Changes to an antibody Fv modelled against putative translation factor SUA5

The target was a putative translation factor (SUA5) from Betaproteobacteria, possibly a single domain of it.

Target sequence: MSGSLAAHYAPTTPLRLVAPAQLADVVDALQQAGRRCAVVCRSPLPQAVSPHALRKLPDDPRGYARALYRALRELDHSAADLIVVEDVPVTPSWAAVTDRLRRSAAGAQATGLRDG

Starting Fv, numbered sequentially along each chain: VH: EVQLQQSGPELVQPGASVKISCKTSGYTFTDHYMHWVKQSHGKSLEWIGGINAGSGKASYKQSFKDKATLTVDKSSSTAYMELNSLTSEDSAVYYCATLGFGYWGQGTLVTVSA VL: DILLTQSPAILSVSPGERVSFSCRASQSVDIILHWFQQRINGSPRLLIEYASRLVSGIPSRFSGSGSGTDFTLTINSVESEDIADYYCQQVFKLPFTFGSGTKLEIK

All structures and binding effects described here, however plausible, were predicted and not measured.

For the first design, heavy Gly100Asn, the predicted binding verdict was strongly unfavorable. This CDR-H3 glycine had hydrogen-bonded through its backbone to target Arg35, whereas the asparagine design could not be placed reliably. The close approach may have left no room for a side chain. The starting design remained the incumbent.

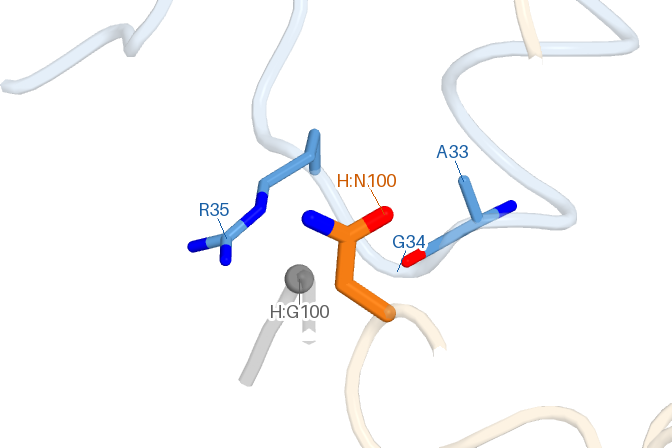
Heavy Gly100Asn near target Ala33, Gly34 and Arg35, with the old side chain gray, the new one orange and the target blue. In every panel, a dashed line is a polar contact in that particular model; the text follows the consensus of the predictions, so the two can differ.

When the binder took on light Val91Thr, the result was a large predicted improvement in binding. Both residues packed against target Ala33 from CDR-L3, so the contacts did not explain the gain. Threonine is close to valine in shape, and its hydroxyl may have better suited this helix end. This design became the incumbent.

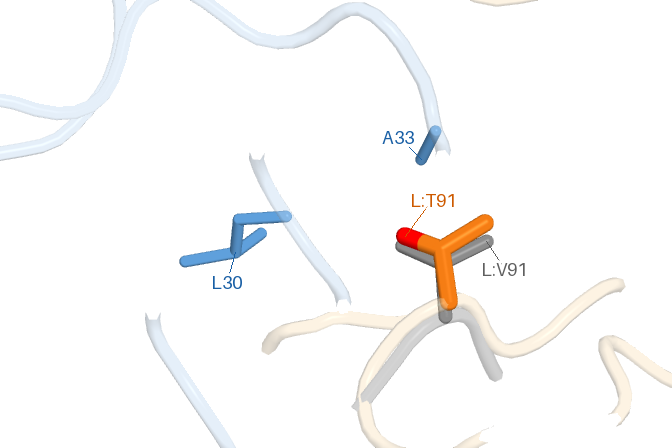
Light Val91Thr near target Leu30 and Ala33.

Heavy Gly100Tyr with light Leu54Tyr/Thr91Tyr/Phe96Asn was rated a probable, much worse binder. The Fv adopted a different pose. Heavy Tyr100 only grazed target Ala21 and Asp25, having lost the bond to Arg35, and light Tyr91 lay against Pro46 instead of Ala33. Light position 96 lost its contacts, while 54 still made no steady ones. The added bulk probably did not fit the original site, and the incumbent stood.

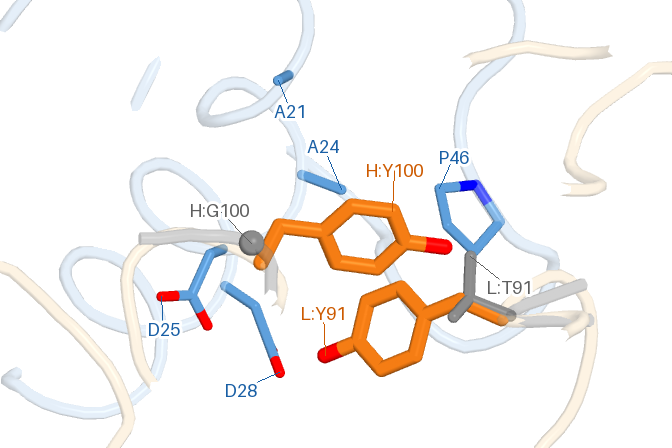
Heavy Gly100Tyr and light Thr91Tyr near target Ala21, Asp25 and Pro46, with the old binder laid onto the new pose.

Looking at light Phe96Leu, the predicted verdict was neutral. Phenylalanine had covered target Ala29, Gln32 and Ala33. The smaller leucine reached only Ala33, but light Leu94 took up contact with Ala29, which may have compensated. The incumbent was kept.

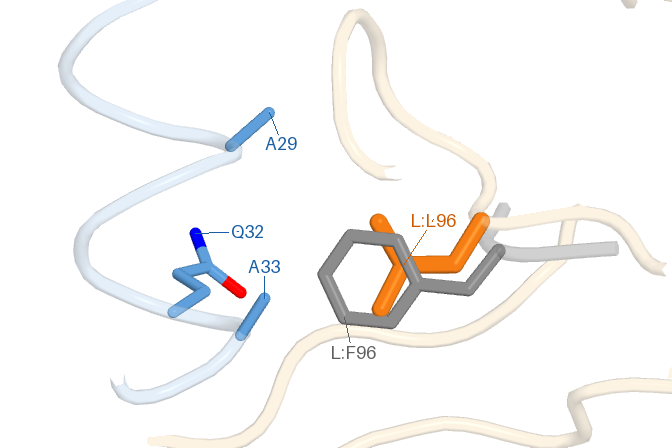
Light Phe96Leu near target Ala29, Gln32 and Ala33.

With heavy Leu99Lys and light Phe92Trp/Lys93Ser/Phe96Leu, the modelled result was an improvement in binding. Light Trp92 kept the packing on target Val26, Leu96 held Ala33, and Leu94 gained Ala29 and Gln32. Heavy Tyr33 gained target Gly34, although heavy His35 lost its bond to the Gln32 backbone. Before and after, heavy position 99 had no steady contact and light 93 only brushed Ala29. Phe96Leu had been neutral alone, but the benefit could not be assigned further. All four changes entered the incumbent.

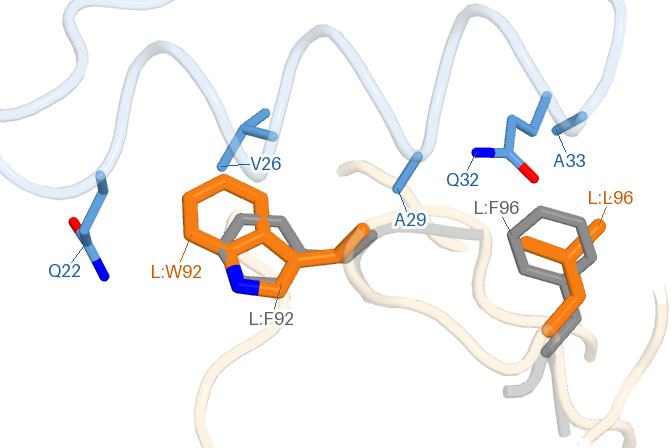
Light Phe92Trp/Phe96Leu near target Val26, Ala29, Gln32 and Ala33.

Light Asp30Trp/Thr91Ile/Leu96Phe was expected to give a much worse binder. In CDR-L1, tryptophan exchanged a salt bridge with target Arg16 for packing on Pro14, Leu15, Arg16 and Leu82. Light Ile91 stayed on Ala33 and Phe96 regained its wider coverage, but the pose shifted and heavy Tyr33 lost target Gln31 and Gly34. The extra packing apparently did not repay the lost charge pair and the displacement. The incumbent was retained.

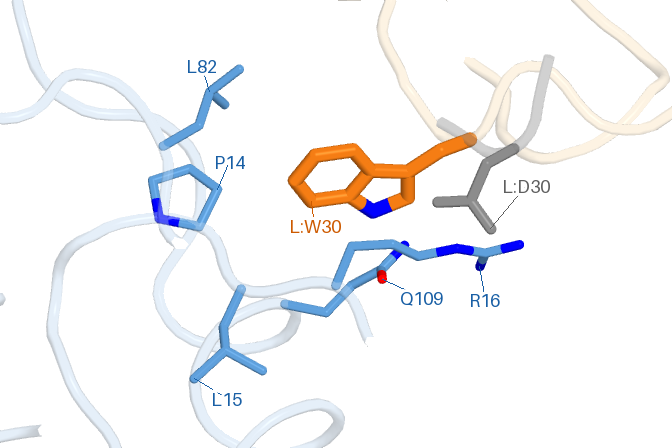
Light Asp30Trp near target Pro14, Leu15, Arg16 and Leu82.

For heavy Tyr33Arg with light Thr91Val/Trp92Phe, the computed verdict was strongly unfavorable. Heavy Arg33 preserved the CDR-H1 packing on target Gln31, Gln32 and Gly34 and added a bond to the Gln31 backbone. Light Val91 and Phe92 also widened their contacts, while light Tyr50 lost its packing on target Arg35. These contacts explained little, but restoring valine reversed an earlier gain and plausibly contributed. The incumbent stayed.

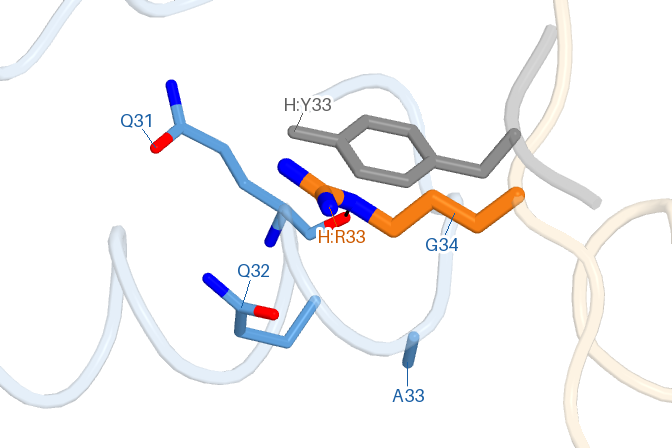
Heavy Tyr33Arg near target Gln31, Gln32 and Gly34.

When the binder took on heavy His35Ser and light Thr91Asn/Trp92Arg, predicted binding improved. Light Arg92 still packed on target Val26 and added a hydrogen bond to Gln22, as suits a long side chain with a polar tip. Light Asn91 stayed on Ala33. Heavy Ser35 gave up the histidine's bond and packing at Ala33, and heavy Ser59 lost its bond to Gln32. However, heavy Gly100 gained a backbone-to-backbone bond with target Gly34, heavy Phe101 reached Ala33, and light Asp30 packed on Arg16. The smaller serine may have let CDR-H3 settle closer, though no change was isolated. This design became the incumbent.

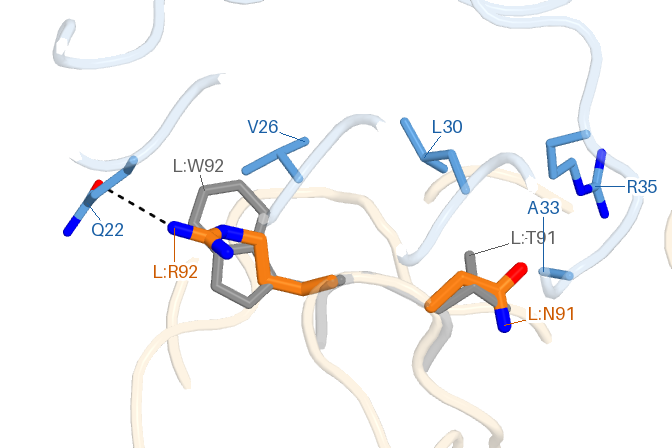
Light Thr91Asn/Trp92Arg near target Gln22, Val26 and Ala33.

Heavy Ala53Val with light Asn91Thr/Arg92Trp/Ser93Lys was rated a probably neutral set of changes. Light Trp92 traded the bond to target Gln22 for packing on Val18 and kept Val26, while Thr91 held Ala33. Heavy 53 and light 93 stayed peripheral, and light Asp30 and Ile32 lost some packing. The Asn91 and Arg92 pair therefore seemed replaceable, but the incumbent was not displaced.

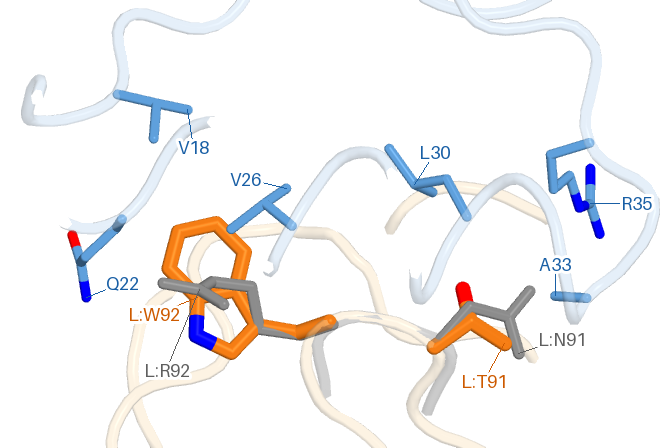
Light Asn91Thr/Arg92Trp near target Val18, Gln22, Val26 and Ala33.

Looking at heavy Tyr33Lys with light Glu49Asp/Ser93Glu, the predicted verdict was strongly unfavorable. No dependable pose emerged. Heavy Tyr33 had covered target Gln32 and Gly34, and the light framework residue Glu49 had formed salt bridges with target Arg35 and Arg114. Losing the ring or shortening the acid could each have been responsible. The incumbent stood.

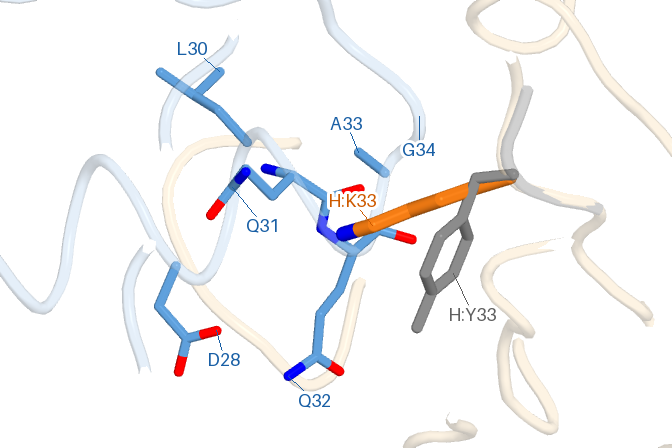
Heavy Tyr33Lys near target Gln32 and Gly34, with the variant laid onto the earlier pose.

With heavy His32Asp and light Ile32Met/Leu94His, the modelled result was a large loss of binding. Light His94 gained a hydrogen bond to target Gln32 but lost the leucine's contact with Ala29. Light Met32 kept Leu30 and exchanged Leu82 for Val26, and light Asp30 lost packing on Arg16. Heavy position 32 still only skimmed target Arg36. Poorer hydrophobic fit may have outweighed the new bond, and the changes were dropped.

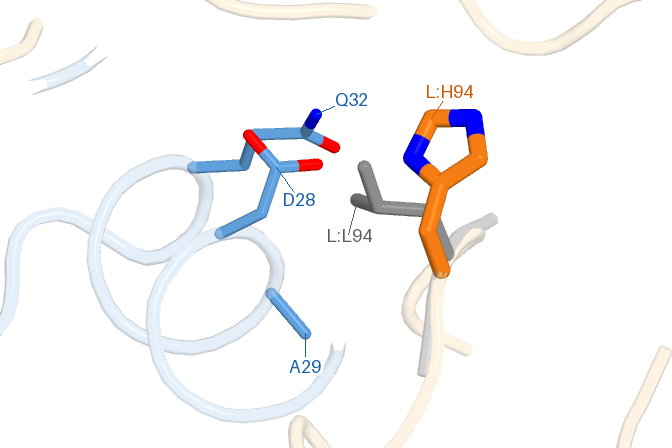
Light Leu94His near target Ala29 and Gln32.

Light Ile31Asp was predicted to make a much worse binder. The new aspartate kept the packing on target Arg16 and formed a salt bridge with it, but light Asp30 lost both its own bridge and its packing there. The adjacent acids appeared to compete for one arginine, so a hydrophobic side chain was sacrificed merely to move a charge pair. The incumbent was kept.

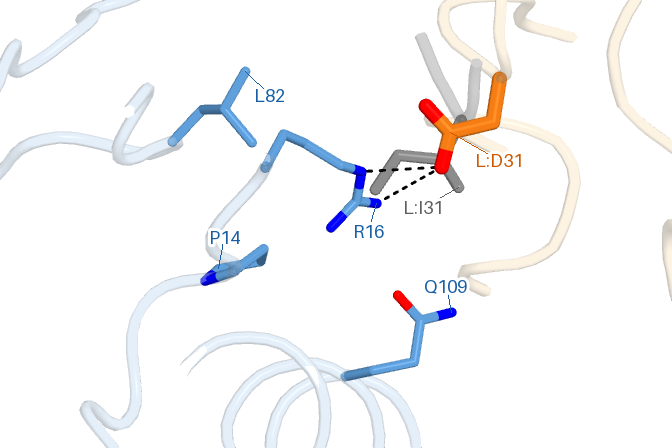
Light Ile31Asp near target Pro14, Arg16 and Leu82.

For heavy Tyr33Gln/Phe101Glu with light Ile31Leu/Leu94Arg, the computed verdict was strongly unfavorable. The Fv could not be positioned with confidence. Heavy Phe101 and light Leu94 had covered target Ala33 and Ala29, which offer no partner for a charge. Heavy Tyr33 and light Ile31 had also made contacts, so the cause remained unresolved. The incumbent stayed.

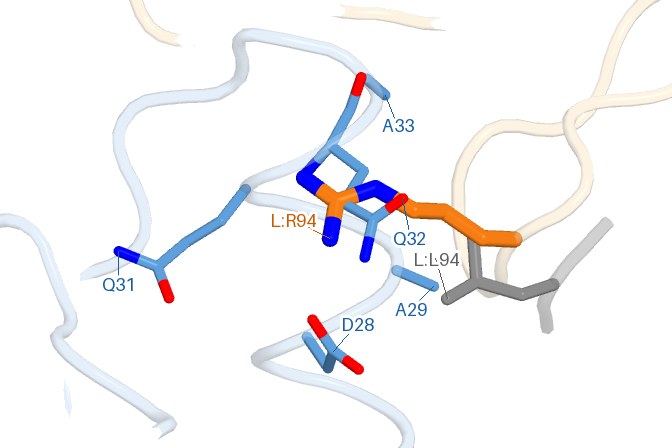
Light Leu94Arg near target Ala29 and Gln32, with the variant laid onto the earlier pose.

When the binder took on heavy Tyr33Ile and light Tyr50Ser/Arg92Trp/Leu96Lys, predicted binding fell sharply. The pose became uncertain. In CDR-L2, light Tyr50 had packed on target Arg35, Asp81 and Leu82 and hydrogen-bonded to Asp81, a reach that serine lacks. Light Lys96 would have put a charge beside target Ala33, and the heavy Tyr33 ring was also gone. Light Trp92, tolerated earlier, was the least likely cause. The incumbent was retained.

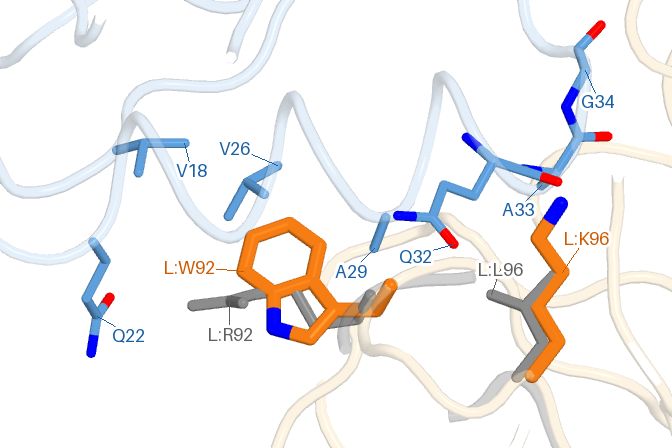
Light Arg92Trp/Leu96Lys near target Gln22, Val26 and Ala33, with the variant laid onto the earlier pose.

Heavy His32Arg/Tyr33His/Gly100Tyr with light Arg92Leu was rated a probable, much worse binder. No reliable pose was found. Heavy Gly100 had bonded to target Gly34 and Arg35, and crowding there would fit its other replacements. The changes also disturbed heavy Tyr33 and removed the side chain that bonded to target Gln22. The incumbent stood.

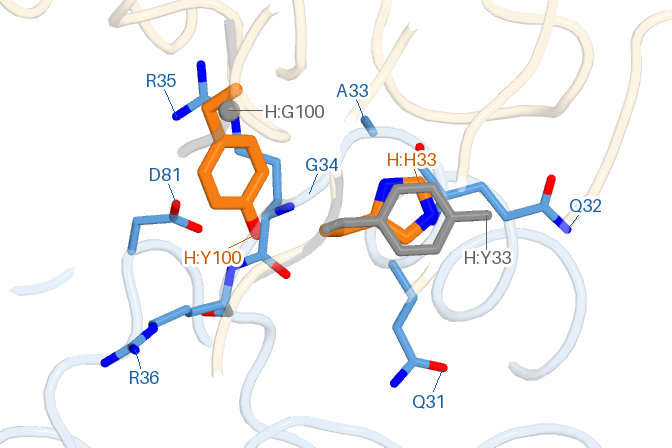
Heavy Tyr33His/Gly100Tyr near target Gln32, Gly34 and Arg35, with the variant laid onto the earlier pose.

The best design overall carried heavy His35Ser/Leu99Lys and light Val91Asn/Phe92Arg/Lys93Ser/Phe96Leu. It was predicted to bind far better than the start, with a confidently modelled interface.

Final sequence: VH: EVQLQQSGPELVQPGASVKISCKTSGYTFTDHYMSWVKQSHGKSLEWIGGINAGSGKASYKQSFKDKATLTVDKSSSTAYMELNSLTSEDSAVYYCATKGFGYWGQGTLVTVSA VL: DILLTQSPAILSVSPGERVSFSCRASQSVDIILHWFQQRINGSPRLLIEYASRLVSGIPSRFSGSGSGTDFTLTINSVESEDIADYYCQQNRSLPLTFGSGTKLEIK

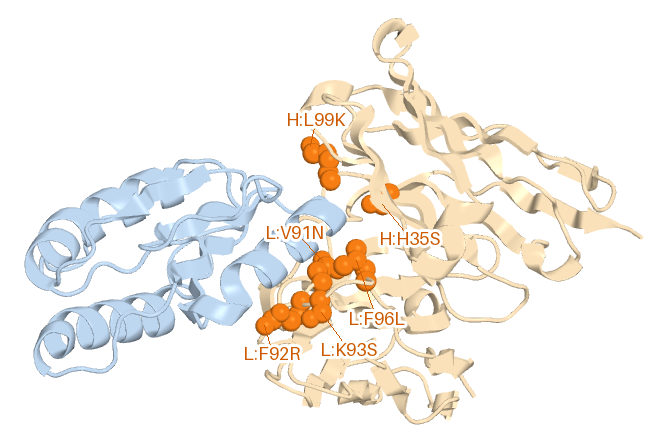
The final complex, with the target pale blue, the binder pale orange and side chains that differ from the start as orange spheres.

The predictions favored a close fit around the target helix ending at Ala33 and the loop after it. That meant glycine at heavy 100, a small polar residue at light 91, and hydrophobic cover from heavy Phe101, light Leu94 and leucine or phenylalanine at light 96. Light 92 accepted arginine or tryptophan over target Val26. The better designs kept heavy Tyr33 and light Ile31, Ile32 and Tyr50, along with light Asp30 facing target Arg16 and light Glu49 facing Arg35 and Arg114, although much of this evidence came from combined changes. The predictions argued against a side chain at heavy 100, bulk at light 91, charges against the helix alanines, and a second acid beside light Asp30.